# A minibinder against the strands and loops of a LytTR regulator

An exposed leucine on a β-strand, with tyrosines and charged side chains nearby, marks this site on the LytTR family transcriptional regulator from Chryseosolibacter histidini. The binder is a helical miniprotein of 93 residues.

Target sequence: MTAVVSVPGSSKGQVLRIGLPSLNGFYFIEIQDIIRFRSESNYTVLYSHQKQYLITRTLKSIEETLRGYNFFRIHKSHLVNLDQVVEYSRAGRGNLVMADQANLPISRFVKAHLEERLLLI

Starting binder sequence: NNIDQYQLQIVADALLKLLDEIRRKAGIKSRGKRKVVDLKRFIRHKIKGKGKPVSERQVRKLIRYIEDLIPELKGEFRERLERARDILKSMFN

In silico complex, binder last:
């Protein structure tokens, strides 16, 4: 079951919370509080301002669920909230520093597309 | 007891799988192998399969077992174990 539901074609607003599986249901968190997701071998770690969660969903599945939100897959192992980027460095292979101070590699295959999504002056 | 039992069981499952990979692939010395066995035994008996919620004391002991193993490892296996430890620590606040 996906944790986010949008009304197709609606202009009235976007769902603001995502439901994470719990023992007997779902635990909801604000999407704006999510900093990033990191893929492990058999689970994904959600990093938020409050705490970390383990999710038994693939990064691909999460990315699809969050389509229409300001999240971007910068690396095979990292899906980031672009609203939580603190620094973008072009030096070397390029990296992002996130609001939790994580310094993340950027895949060279997505660098140009990432720059289109960032609001750069 | 404010430990998220669902999240703890996910970490415990991932730890057991990681420890199996370490045993097979890491090339660690006898001391490290003993620590892997001890940690797996603790997880199976004190964390998994319990009818009662796992206590904070038991989670702290789990963390100590992990921290004791970390110096025996390098590279990706060490990093994965450190991340699991950090997740467990985050369960206390």
């Amino acid at each position: 079951m996906t944790a986010v539901v949008s009304v197709p074609g609606s202009s009235k607003g976007q769902v603001l919370r995502i439901g994470l599986p719990s023992l007997n249901g779902f635990y909801f968190i604000e999407i704006q509080d999510i900093i990033r997701f990191r893929s492990e071998s058999n689970y994904t770690v959600l990093y938020s301002h409050q705490k970390q969660y383990l999710i038994t969903r693939t990064l691909k599945s999460i990315e699809e669920t969050l389509r229409g939100y300001n999240f971007f897959r910068i690396h095979k192992s990292h899906l980031v909230n672009l609203d939580q980027v603190v620094e973008y460095s072009r030096a070397g292979r390029g990296n992002l520093v996130m609001a939790d101070q994580a310094n993340l590699p950027i895949s060279r295959f997505v660098k140009a597309h990432l720059e289109e999504r960032l609001l750069l002056i | 007891n404010n430990i998220d039992q669902y999240q703890l069981q996910i970490v415990a499952d991932a730890l057991l799988k990681l420890l199996d990979e370490i045993r097979r692939k890491a090339g660690i010395k006898s001391r490290g192998k003993r620590k892997v066995v001890d940690l797996k035994r603790f997880i199976r008996h004190k964390i998994k399969g319990k009818g009662k919620p796992v206590s904070e004391r038991q989670v702290r002991k789990l963390i100590r077992y992990i921290e004791d193993l970390i110096p025996e490892l390098k590279g990706e296996f060490r990093e994965r174990l450190e991340r699991a430890r950090d997740i467990l620590k985050s369960m206390f606040n």

That leucine is target L54. Binder helix 1 meets it with Q7, I10 and V11, and helix 4 with I87, while binder Y6 rests against target P21, S22 and L23. All structures and effects here are computed, by predicting each complex and scoring its interface, and none is measured.

## The polar side of helix 4

The first mutant is R83L. Binder R83 forms a salt bridge with target E40 while lying against the like-charged target R38. Predicted affinity is essentially unchanged, and the starting design remains the parent sequence. The leucine settles against target V45, so a hydrophobic contact and relief from repulsion may offset the missing salt bridge in this setting.

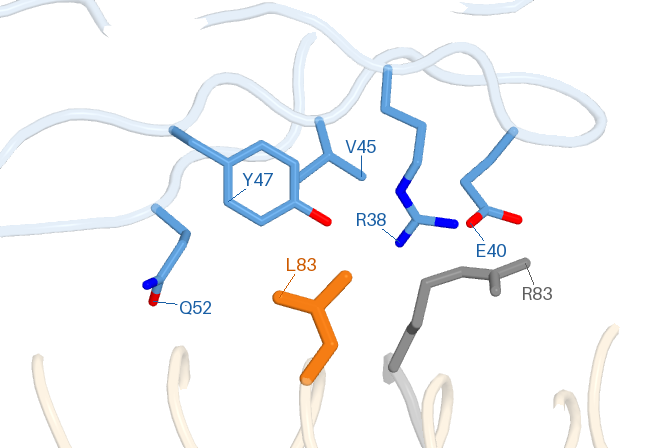
Binder R83L, with the old side chain in gray, the new one in orange, and target R38, E40, V45, Y47 and Q52 in blue. Dashes in these pictures mark polar contacts in a single prediction; some don't hold up in repeat predictions, and the text doesn't count them.

S90H replaces a binder serine that only grazes target Q52. The mutant is level with the parent sequence by the score and is not kept. Histidine makes fuller contact with Q52, but binder Y6 comes away from target P21, and the two changes may cancel.

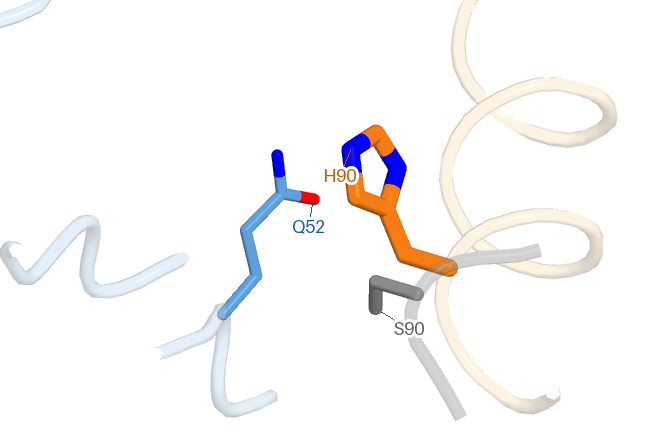
Binder S90H beside target Q52.

## Along helix 1

Q9L changes a binder glutamine that has no consistent contact with the target. Predicted affinity rises, and Q9L enters the parent sequence. The leucine has no steady partner on the target either, so contacts do not explain the gain, though an effect on the helix itself is possible.

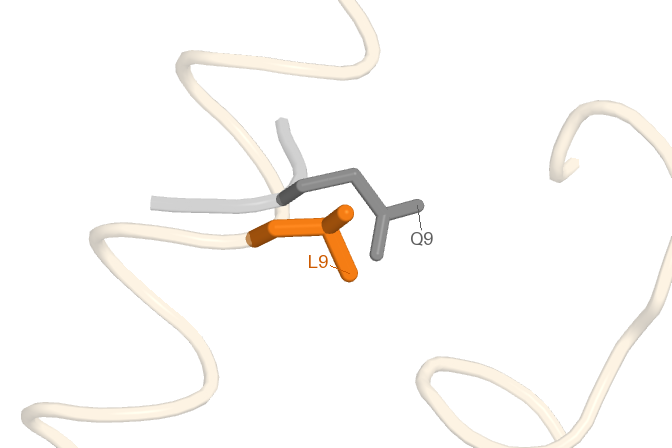
Binder Q9L, with no target residue near enough to draw.

Farther along the helix, K17F replaces a binder lysine that brushes target N42. Predicted binding is weaker, so the lysine stays. The phenylalanine lies against target S41, a small polar loop residue that probably offers little to a large nonpolar ring.

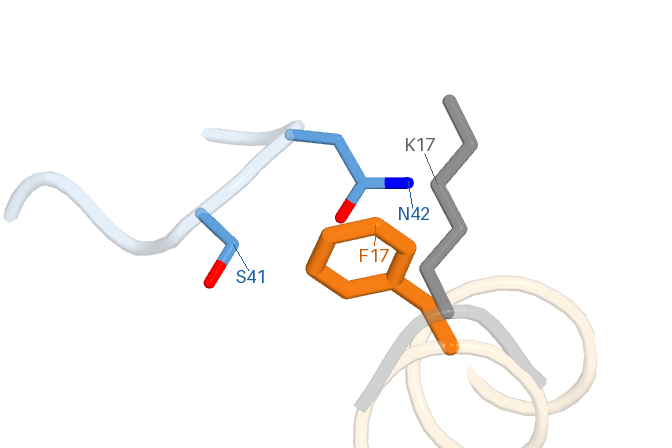
Binder K17F near target S41 and N42.

## Charged residues on helix 4 and at the N-terminus

R83M puts a flexible, neutral chain in place of the binder arginine that touches target R38 and pairs with target E40. This mutant is inferior by the score and is set aside. Methionine reaches both residues but cannot form a salt bridge, which suggests that filling the space is not enough.

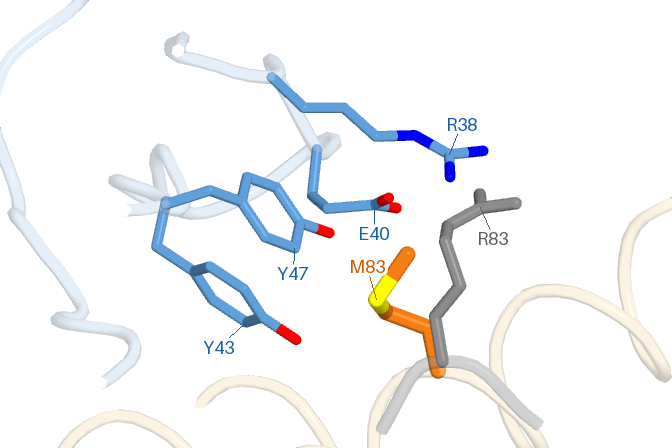
Binder R83M among target R38, E40, Y43 and Y47.

In the binder's N-terminal loop, D4Y removes an aspartate that hydrogen-bonds to target Y27. Predicted affinity falls, and D4 is retained. The tyrosine finds no lasting contact. Binder I3 now meets target Y27 and binder Q7 meets target Y53, but this packing apparently does not repay the lost hydrogen bond.

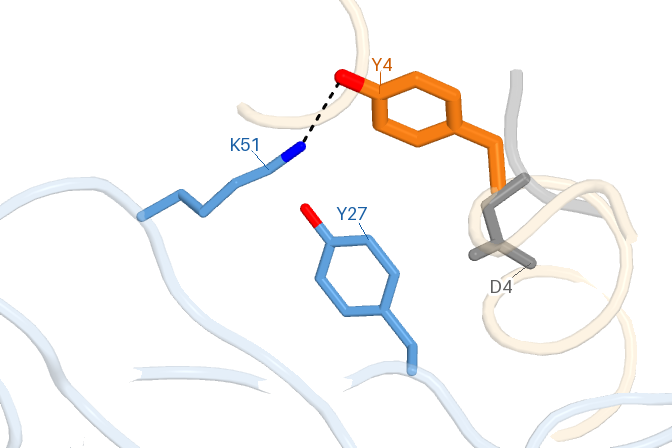
Binder D4Y with target Y27 and K51.

R83L now returns in the parent sequence carrying Q9L, again removing the arginine's contacts with target R38 and E40. This time predicted binding is weaker, and the mutation is dropped. The binder shifts on the target, placing the leucine against target V45 and Q52. Binder R80 takes up a salt bridge with E40 and binder I47 reaches target L23, while binder Q7 and I87 lose their packing with target L54 and Y43, respectively. The rearrangement may be the cost, although the contacts do not show why Q9L should alter the response.

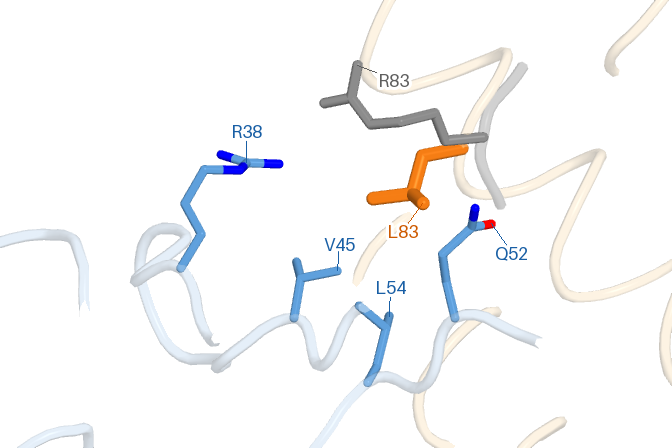
Binder R83L with target R38, V45, Q52 and L54, the old binder superimposed on the new pose.

## Around target E40

A84Y puts a large aromatic residue on helix 4, where the binder's alanine makes no regular target contact. Predicted affinity rises sharply, and A84Y joins Q9L in the parent sequence. The tyrosine lies against target E40 and hydrogen-bonds to it. On helix 1, binder D13 and K17 gain hydrogen bonds to target Y43 and binder Q7 gains packing with target Y53, although binder I87 on helix 4 leaves Y43. The ring probably spans a gap that alanine cannot, delivering a hydroxyl to the glutamate.

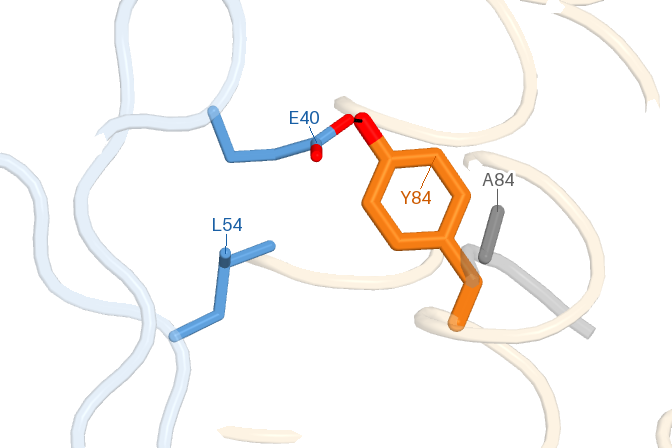
Binder A84Y with target E40 and L54.

Next door, R83H shortens the binder side chain that runs alongside target R38 to its salt bridge with target E40. The mutant is far inferior by the score, and arginine stays. Histidine only skims target R38, E40, Y47 and Q52. The hydrogen bond from binder K17 to target Y43 also goes, as does the packing of binder I47 and S90 against target L23 and Q52. A short, mostly neutral ring seems to lack both the reach and the charge for this position.

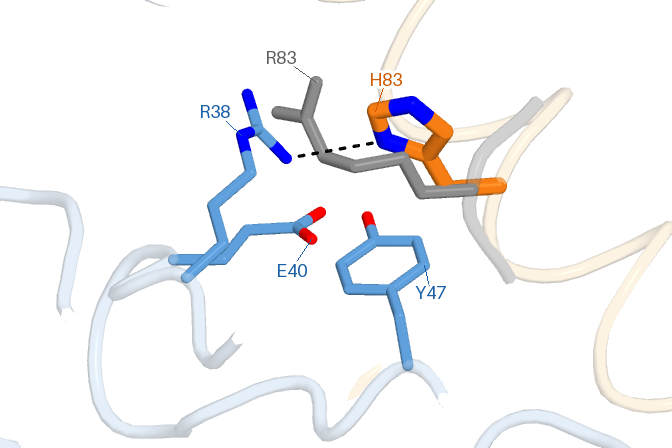
Binder R83H near target R38, E40 and Y47.

Y84N exchanges the binder tyrosine bonded to and resting on target E40 for a small amide. Predicted binding is much weaker, so Y84 is kept. Asparagine hydrogen-bonds to target Y43 instead, while binder D13 and K17 lose their bonds to that residue and binder Y6 leaves target P21. New hydrogen bonds from binder R80 to target S41 and binder S90 to target Q52 do not compensate. Taken with alanine, this suggests that position 84 needs tyrosine's length and bulk, beyond mere polarity.

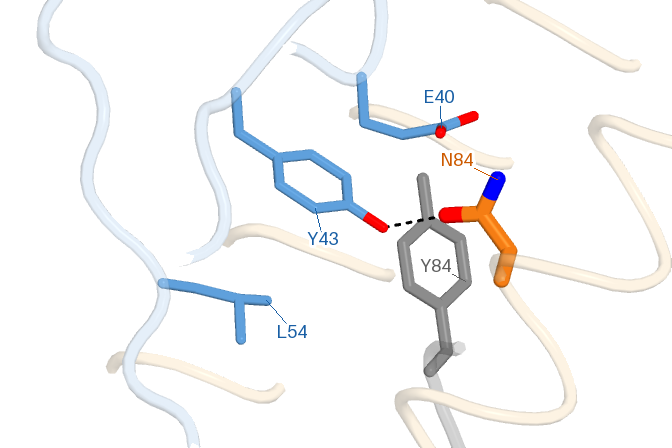
Binder Y84N with target E40, Y43 and L54.

R83Y places a tyrosine where the binder arginine contacts target R38 and E40. Predicted affinity falls steeply, and the parent sequence stands. The complex cannot be modelled with confidence, so no new contacts can be trusted. A rigid, uncharged ring may simply fit poorly here.

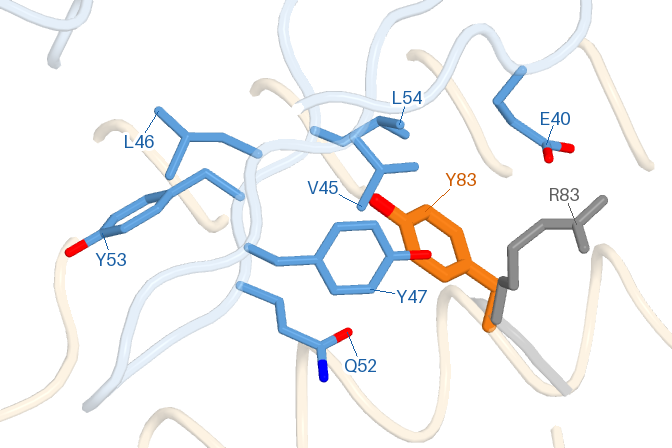
Binder R83Y overlaid on the earlier design's pose, with target E40, V45, L46, Y47, Q52, Y53 and L54.

One turn back along helix 4, R80N replaces another binder arginine that now leans on target E40 and forms a salt bridge with it. Predicted binding weakens, and R80 remains. Asparagine hardly reaches E40, and the binder also loses the D13 bond to target Y43 and the I47 contact with target L23. Losing a long, positive partner for the glutamate is the likely cause.

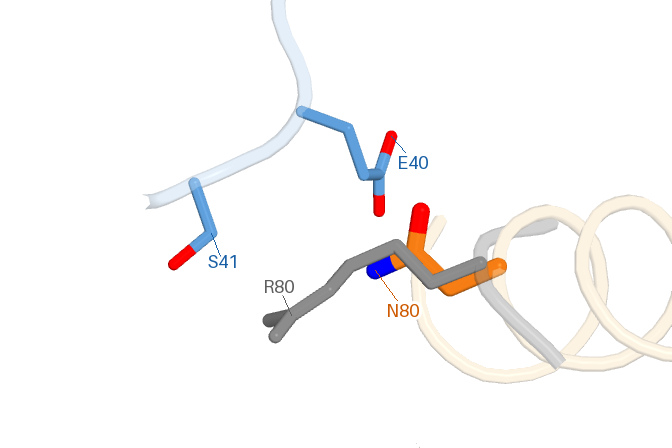
Binder R80N beside target E40 and S41.

## Helix 2 and the strand bearing target Q52 and L54

I47V trims a carbon from the isoleucine on binder helix 2 that touches target L23. The mutant is superior by the score, and I47V is carried forward with Q9L and A84Y. Valine makes no persistent target contact, and the bond from binder D13 to target Y43 disappears, so the contacts leave this improvement unexplained.

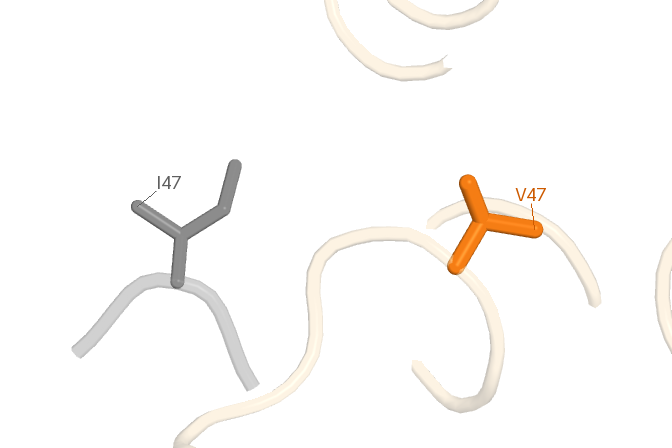
Binder I47V, with the old binder superimposed on the new pose and no target residue close enough to show.

D86E lengthens a helix 4 aspartate of the binder that sits just within reach of target Q52. Predicted affinity holds about steady, and the parent sequence keeps D86. Glutamate touches Q52 just as lightly, and with the charge preserved, the extra length probably changes little.

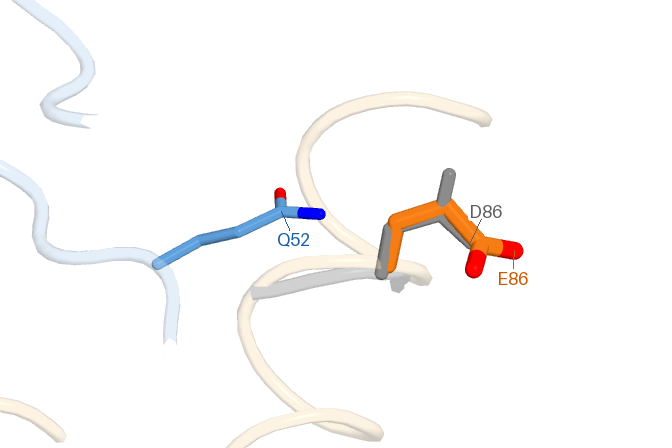
Binder D86E next to target Q52.

I10F enlarges the binder isoleucine nestled among target Y43, L54 and T56. Predicted affinity falls, and the mutation is not adopted. Phenylalanine keeps only the T56 contact, and binder K17 loses its hydrogen bond to Y43. The branched aliphatic chain appears to match this surface better than a broad, flat ring.

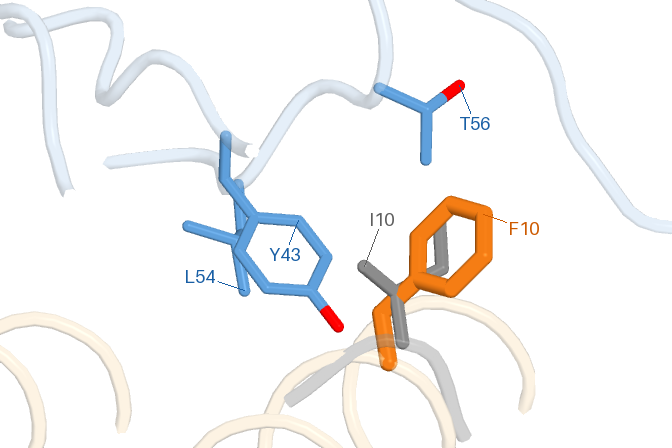
Binder I10F among target Y43, L54 and T56.

D86L swaps the binder aspartate at the fringe of target Q52 for a nonpolar residue of similar shape. Predicted binding is far weaker, and the aspartate stays. Leucine also makes only glancing contact with Q52, but binder I87 comes off target V45 and L54, and binder S90 loses its hydrogen bond to the Q52 backbone. Binder D13 regains its bond to target Y43, and binder R80 its packing with target E40. Since glutamate is tolerated, an acidic residue here may help keep this stretch of helix 4 seated.

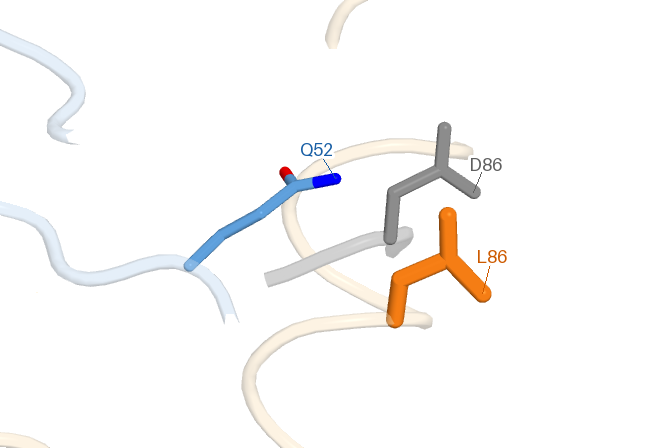
Binder D86L next to target Q52.

## The interface as a whole

The best design carries Q9L, I47V and A84Y. Its predicted binding is far stronger than that of the starting design, and its interface is modelled with confidence.

Final binder sequence: NNIDQYQLLIVADALLKLLDEIRRKAGIKSRGKRKVVDLKRFIRHKVKGKGKPVSERQVRKLIRYIEDLIPELKGEFRERLERYRDILKSMFN

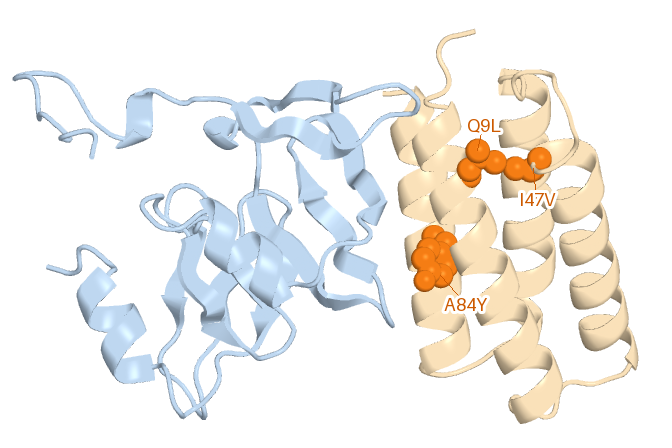
The final complex, with the target in pale blue, the binder in pale orange, and the side chains from Q9L, I47V and A84Y as orange spheres.

The predictions favor a binder that covers target L54 with branched aliphatic residues, here I10, V11 and I87, with binder Y6 against target P21 to L23 and binder A14 against target Y43. Hydrogen bonds border this patch: binder Q7, S90 and N93 reach the target backbone at L54, Q52 and Q50, and binder K17 reaches target Y43.

Around target E40, they favor long side chains with polar tips: arginines at binder positions 80 and 83, and tyrosine at 84. They also prefer an acidic residue at binder position 86 and, for reasons the contacts do not reveal, leucine at 9 and valine at 47. The binder changes they disfavor are aromatic rings at 4, 10 and 17, a short amide at 80 or 84, leucine at 86, and uncharged replacements for R83, which at best break even.